The target is a thioredoxin domain-containing protein from the Terrabacteria group.

Target sequence: MKIIKISALWCPACLITNKAIDKIKEEQNIEVENLDYDFDEDEVKKYNVGTTLPVLIFMDQDKELFRLIGEKNYEEIMKAVGDVK

Starting minibinder sequence: SEEIEELIEEVMNKFKEATFLLKRKGASKEHKEELLDLFYEFDKAVIDGRASREFLEEMMRRVDRIMEAVANQ

Predicted structure:
Amino acid sequence: MKIIKISALWCPACLITNKAIDKIKEEQNIEVENLDYDFDEDEVKKYNVGTTLPVLIFMDQDKELFRLIGEKNYEEIMKAVGDVK
Amino acid sequence: SEEIEELIEEVMNKFKEATFLLKRKGASKEHKEELLDLFYEFDKAVIDGRASREFLEEMMRRVDRIMEAVANQ
Repeated sequence: MKIIKISALWCPACLITNKAIDKIKEEQNIEVENLDYDFDEDEVKKYNVGTTLPVLIFMDQDKELFRLIGEKNYEEIMKAVGDVK
Repeated sequence: SEEIEELIEEVMNKFKEATFLLKRKGASKEHKEELLDLFYEFDKAVIDGRASREFLEEMMRRVDRIMEAVANQ
């Protein structure tokens, strides 16, 4: 499982999610790819994100399993992962 | 503290300003990467509880230097 995190430097909600993802990355040894909404536009366009940030896209190799949109804490992310399994 | 939280907000506003300037000016890949690396350093310090007043004030100065370099090219 790999997580694509789409965030922006102007996005305070992204700080909350960054903290949660940092914890998950350490605990689960999960790969996280960071894309910046403003500086990685060509890559970000491939995922058809709207204007609400952050966006977390959960990948199995090249397939999107699901995505989370907006501010998420650790517990919300872990619940979403658990519900998919 | 309230002072640190206000400074974090000021740093965030500085990064917002820098993002829009770099986009407007068509900044080089190197300047964009420098700003992103600086934000990573800031974000990690906040997450780890290491963001002192001195650190945050220096962050703002470093963002300003990037903006000056881009504005003057």

Every structure and binding outcome here is predicted by computation, and none is measured.

Does p.Lys23Tyr, in the binder's first helix, weaken predicted binding?

Prediction: Yes, greatly. Binder Lys23 rests against target Asp38 and forms salt bridges with Asp38 and Glu41. Tyrosine offers only a hydrogen bond to Glu41. Losing the charge pairing probably outweighs a new contact between binder Met12 and target Cys11. The starting design remains the parent sequence.

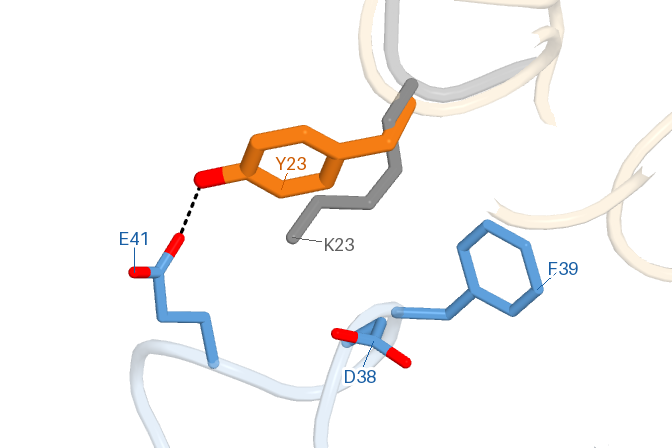
The p.Lys23Tyr swap, with the old side chain gray, the new one orange, and target Asp38, Phe39 and Glu41 blue. The close-ups each come from a single predicted structure, whose polar contacts are dashed; the text goes by what most predictions agree on, which may be fewer bonds.

Is a mutant with p.Lys32Tyr and p.Phe39Met, both in the second helix, expected to outperform the parent sequence?

Prediction: No, it falls far short. In the parent, binder Lys32 lies against target Phe39, while binder Phe39 meets target Leu9 and Leu15. The mutant cannot be placed reliably on the target, and neither swap can be blamed alone.

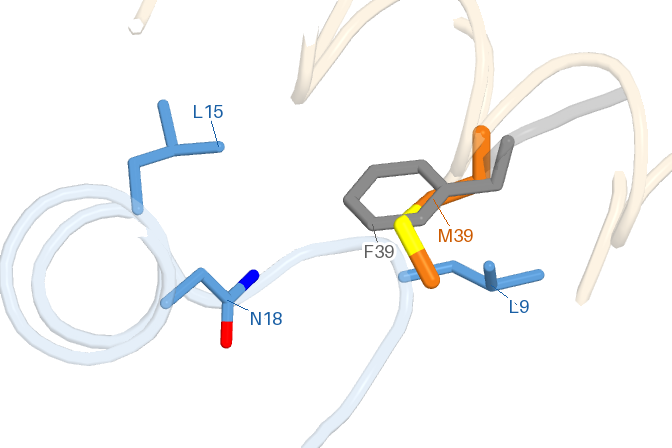
The p.Phe39Met swap beside target Leu9, Leu15 and Asn18.

Would p.Met12Leu, in the first helix, improve the design?

Prediction: Yes, an improvement. Binder Met12 touches target Leu15, and leucine keeps that contact while adding target Pro12. Its compact, nonpolar side chain may fit this hydrophobic patch more snugly. This mutant becomes the parent sequence.

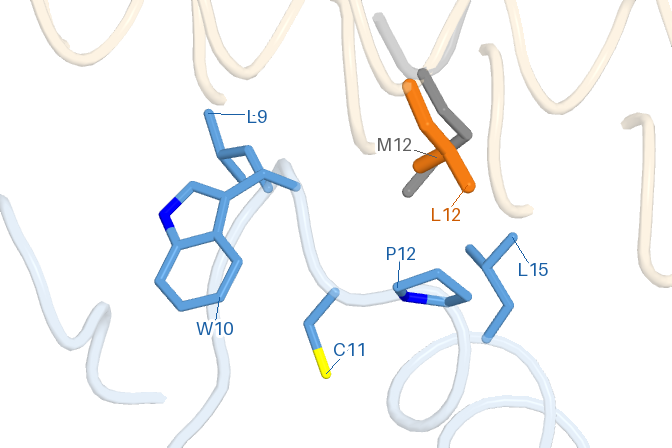
The p.Met12Leu swap among target Leu9, Trp10, Cys11, Pro12 and Leu15.

Is predicted binding better or worse with p.Ile8Trp and p.Phe15Thr in the first helix?

Prediction: Worse. Binder Ile8 only grazes target Leu15, and tryptophan finds no lasting partner. Binder Thr15 retains phenylalanine's contact with target Leu9 and adds a hydrogen bond to its backbone, while binder Phe42 reaches target Leu15. Threonine's poor fit in helices may offset these gains, but the two swaps cannot be separated.

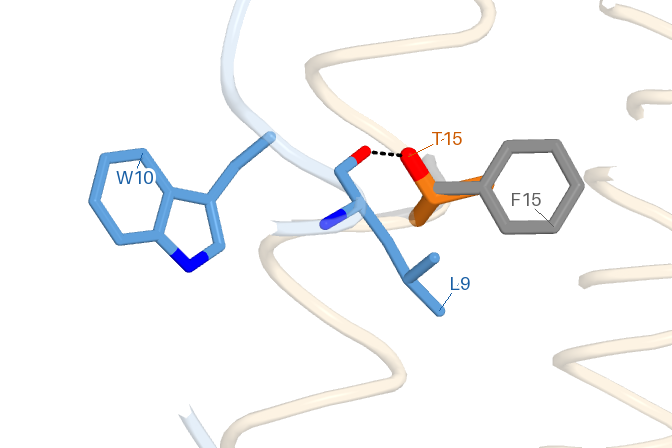
The p.Phe15Thr swap near target Leu9 and Trp10.

Would the p.Phe39Tyr mutant be preferred over the parent sequence?

Prediction: Yes, it is expected to bind better. Binder residue 39 stays against target Leu9 and trades its contact with target Leu15 for a hydrogen bond to Asn18, while binder Phe42 picks up Leu15. Tyrosine plausibly suits this border between nonpolar and polar surface by offering both a ring and a hydroxyl. The swap is carried forward.

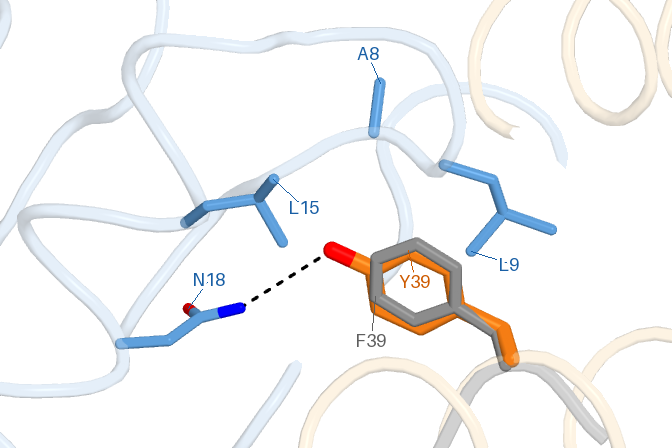
The p.Phe39Tyr swap with target Ala8, Leu9, Leu15 and Asn18.

What is the expected outcome of p.Leu12Asn?

Prediction: Probably much diminished binding. Binder Leu12 nestles against target Pro12 and Leu15, whereas the mutant has no dependable modelled placement. A polar amide is presumably a poor partner for these nonpolar residues.

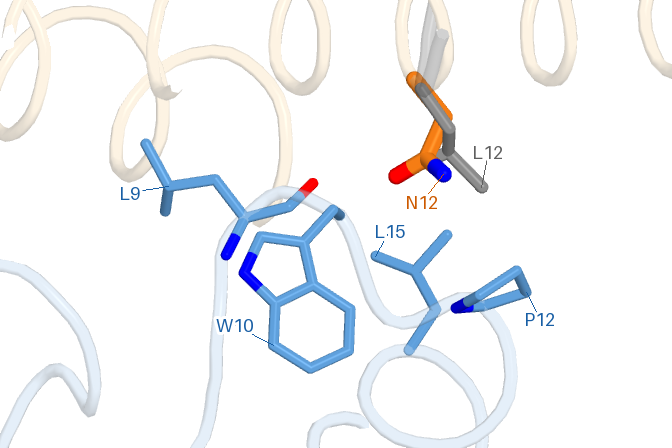
The p.Leu12Asn swap near target Leu9, Trp10, Pro12 and Leu15.

Does p.Leu12Lys make for a weaker predicted binder?

Prediction: Yes, far weaker. Lysine replaces the leucine that covers target Pro12 and Leu15, and no trustworthy arrangement of the complex emerges. The likely cost is putting a charge against a hydrophobic patch.

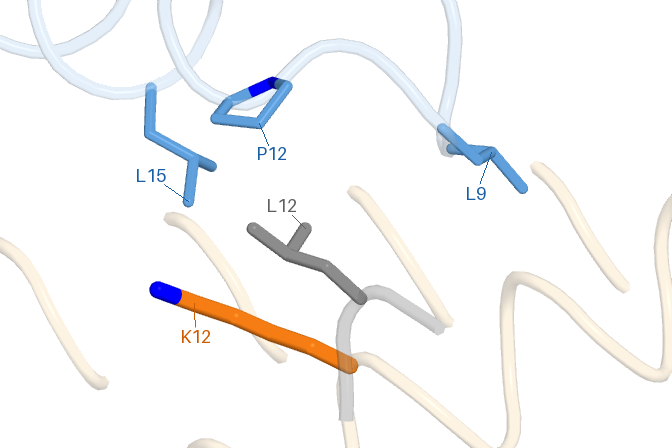
The p.Leu12Lys swap beside target Leu9, Pro12 and Leu15.

Is p.Asp43Lys, in the second helix, expected to outperform the parent sequence?

Prediction: No, it underperforms. Binder Asp43 touches and hydrogen-bonds to target Asn18, despite lying near the similarly charged target Asp22. Lysine lies against target Leu15 and Asn18 without that bond and approaches another positive charge, target Lys5. Binder Tyr39 also loses its bond to Asn18, so disrupted hydrogen bonding may explain the decline.

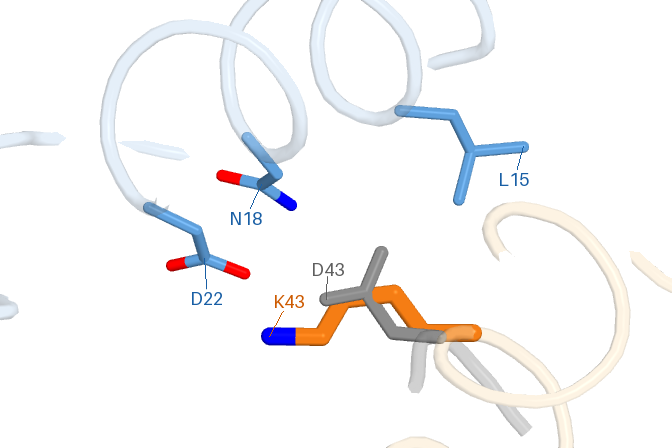
The p.Asp43Lys swap with target Leu15, Asn18 and Asp22.

Would adopting p.Phe15Leu improve the design?

Prediction: No, it is a lateral change. Leucine rests on target Leu9 as phenylalanine does, and binder Tyr39 gains contact with target Leu15. An aromatic ring seems unnecessary at binder position 15, though the parent sequence keeps it.

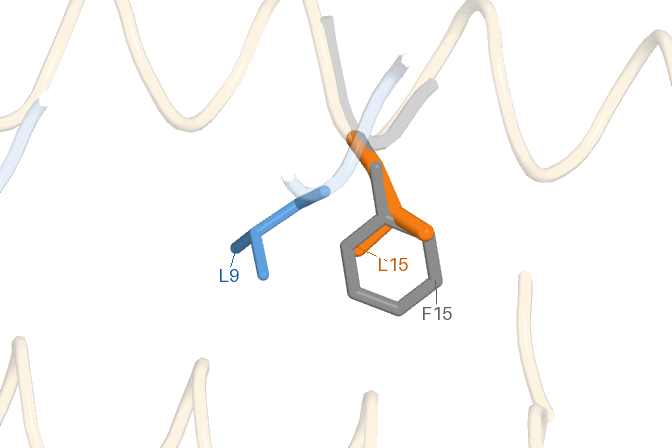
The p.Phe15Leu swap next to target Leu9.

Is the p.Asp43Gly mutant predicted to bind better or worse than the parent sequence?

Prediction: Much worse. Glycine gives up aspartate's hold on target Asn18 and merely brushes target Leu15. Binder Tyr39 exchanges its Asn18 bond for bonds to the target backbone at Ala8 and Cys11, plus contact with Leu15. Binder Leu12 loses target Leu15, and binder Leu36 loses target Phe39. Removing the side chain may loosen the helix and shift the interface.

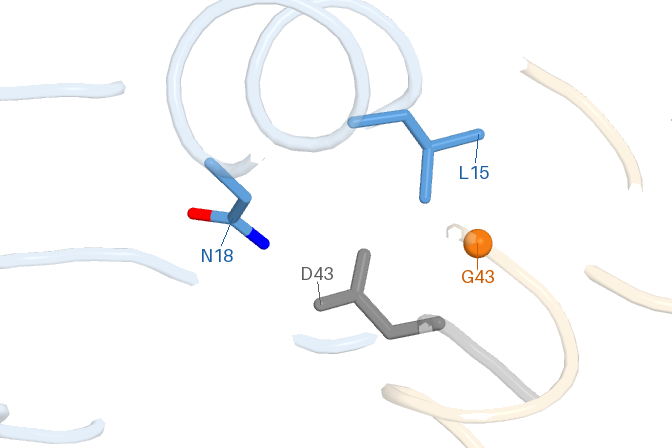
The p.Asp43Gly swap near target Leu15 and Asn18.

Would a mutant with p.Leu36Lys and p.Asp43Glu in the second helix be preferred?

Prediction: No, the parent sequence is expected to bind far better. Binder Leu36 contacts target Leu9, Asp36 and Phe39, of which lysine keeps only Phe39. Binder Glu43 preserves the bond to target Asn18, remains near Asp22 and adds contact with Leu15. However, binder Tyr39 loses its Asn18 bond, and binder Phe42 leaves Leu15. Either reduced packing or the longer acid could be responsible.

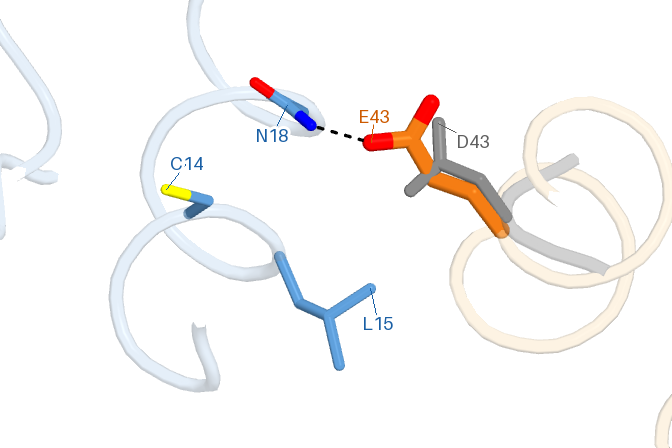
The p.Asp43Glu swap beside target Cys14, Leu15 and Asn18.

What is the expected outcome of p.Lys16Gly with p.Lys23Glu, both in the first helix?

Prediction: Probably diminished binding. Binder Lys16 lies along target Trp10, which glycine hardly reaches. Binder Glu23 touches target Phe39 but lacks lysine's salt bridges to target Asp38 and Glu41. Both losses could matter, and their shares are unknown.

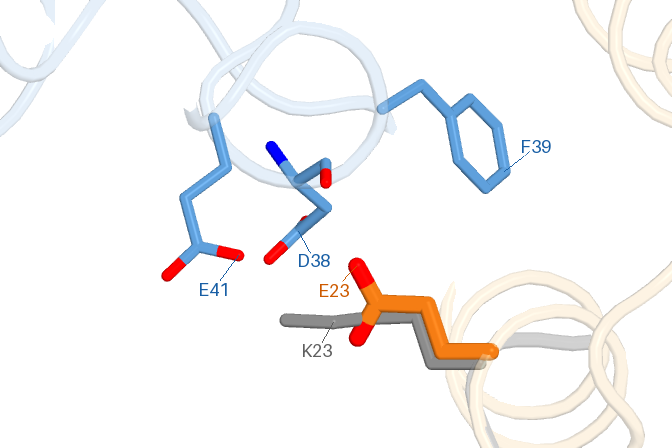
The p.Lys23Glu swap with target Asp38, Phe39 and Glu41.

Does p.Leu22Val, in the first helix, weaken predicted binding?

Prediction: Not weaker, just about equivalent. Both side chains meet target Phe39, so the smaller nonpolar group appears sufficient. The parent sequence retains Leu22.

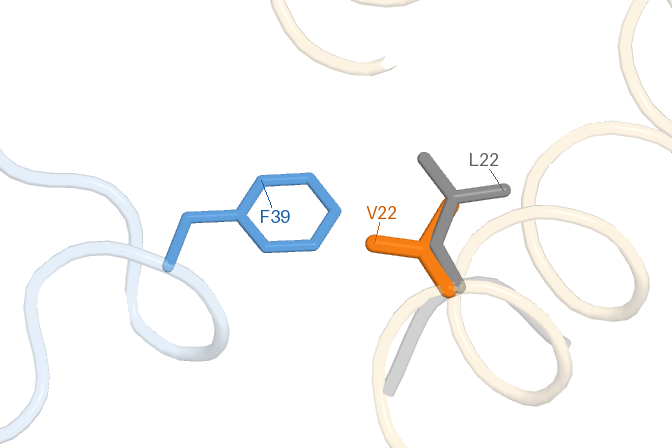
The p.Leu22Val swap next to target Phe39.

Is the p.Phe15Ile mutant expected to outperform the parent sequence?

Prediction: No, it underperforms by a wide margin. Isoleucine keeps phenylalanine's contact with target Leu9, and binder Tyr39 gains target Leu15. The tolerated leucine does the same, so contacts do not explain the drop. Isoleucine, like threonine, branches next to the backbone, which may suit this helical site poorly.

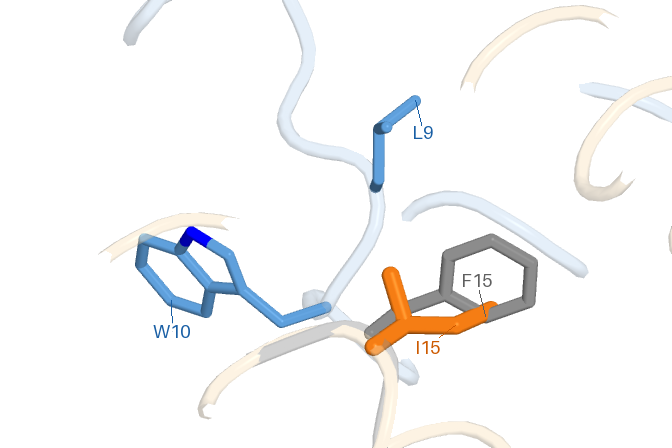
The p.Phe15Ile swap near target Leu9 and Trp10.

Would p.Lys16Leu in the first helix, together with p.Ile47Gln in the second, improve the design?

Prediction: Yes, an improvement. Binder Leu16 keeps lysine's contact with target Trp10, without the charge. Binder Ile47 touches target Asn18 and Lys19, whereas glutamine keeps Lys19 and hydrogen-bonds to target Asp22. Binder Tyr39 gains target Leu15, while binder Leu36 loses target Phe39. Either the greasier partner for Trp10 or the new bond may help. Both swaps join the parent sequence.

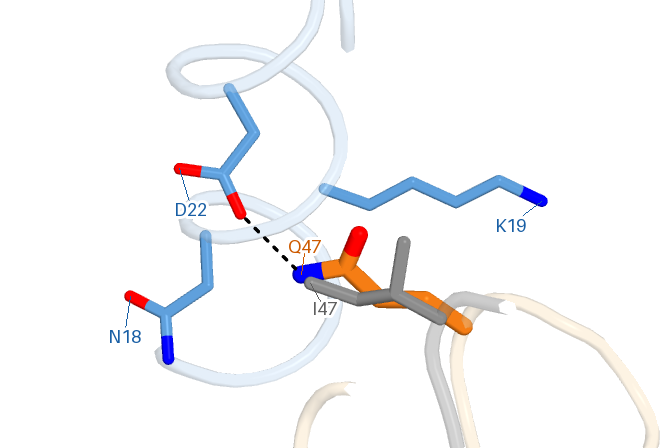
The p.Ile47Gln swap beside target Asn18, Lys19 and Asp22.

Is predicted binding better or worse with p.Lys32Met?

Prediction: Neither, it is about the same. Methionine leans on target Phe39 as lysine does, suggesting that this contact needs a long side chain more than a charge. The parent sequence keeps Lys32.

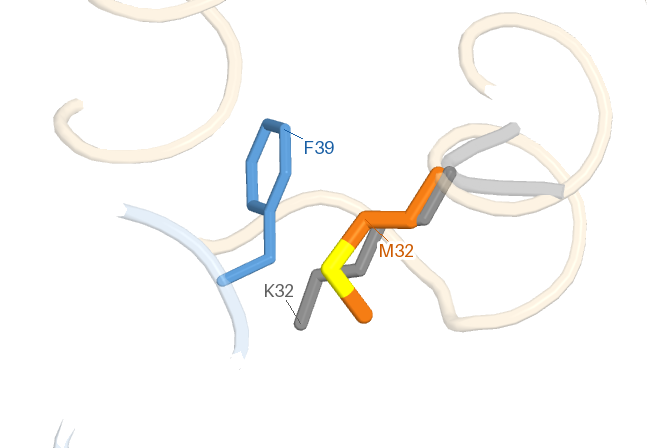
The p.Lys32Met swap next to target Phe39.

Would the p.Gln47Leu mutant be preferred for engaging the target?

Prediction: No, the parent sequence is expected to bind better. Leucine maintains contact with target Lys19 but cannot make glutamine's hydrogen bond to target Asp22. This single swap suggests that the bond is useful, though it leaves the contribution of binder Leu16 unsettled.

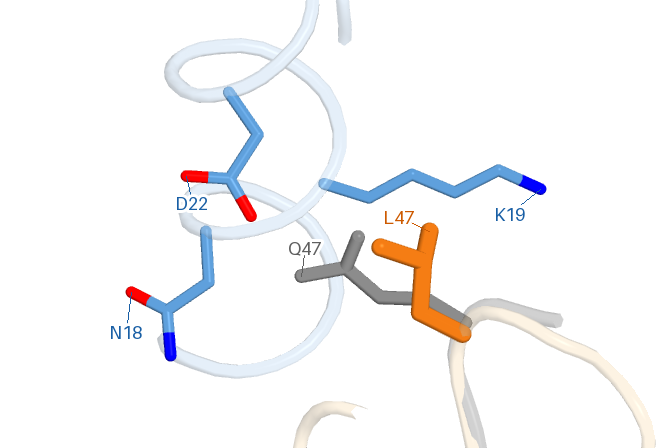
The p.Gln47Leu swap with target Asn18, Lys19 and Asp22.

What is the expected outcome of p.Lys23His with p.Phe42Tyr?

Prediction: Probably greatly diminished binding. In the parent, binder Lys23 touches target Asp38 and Phe39 and pairs its charge with Asp38 and Glu41. Binder Phe42, in the second helix, meets target Leu15. The mutant's placement is too uncertain to assign contacts. Mostly uncharged histidine would likely forfeit the salt bridges, but the tyrosine may also contribute.

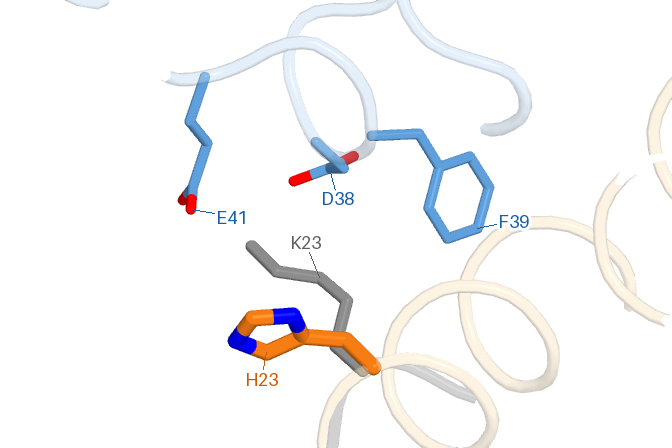
The p.Lys23His swap, overlaid on the parent's pose, with target Asp38, Phe39 and Glu41.

The best design overall carries p.Met12Leu, p.Lys16Leu, p.Phe39Tyr and p.Ile47Gln. It is predicted to bind far better than the starting design, with a confidently modelled interface.

Final sequence: SEEIEELIEEVLNKFLEATFLLKRKGASKEHKEELLDLYYEFDKAVQDGRASREFLEEMMRRVDRIMEAVANQ

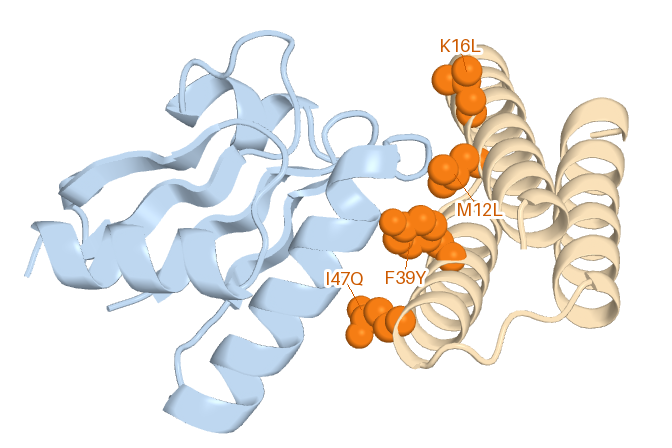
The whole final complex, with the target pale blue, the binder pale orange, and side chains that differ from the start as orange spheres.

Against this target, the predictions favor nonpolar packing flanked by specific polar partners. On the binder's first helix, that means leucine at 12 for target Pro12 and Leu15, phenylalanine or leucine at 15 for target Leu9, and a side chain such as leucine at 16 for target Trp10. Binder Leu35 and Leu36 also cover Leu9. Target Phe39 is more tolerant, accepting leucine or valine at binder position 22 and lysine or methionine at 32.

The favored polar partners are binder Lys23 for target Asp38 and Glu41, binder Tyr39 and Asp43 for target Asn18, and binder Gln47 for target Asp22, which also forms a salt bridge with the unchanged binder Lys44. In the binder, the predictions argue against polar or charged residues at 12, branching next to the backbone at 15, losing the positive charge at 23, and trading glutamine for leucine at 47. They also favor leaving Asp43 alone, since every mutant that replaces it loses the hydrogen bond from binder Tyr39 to target Asn18.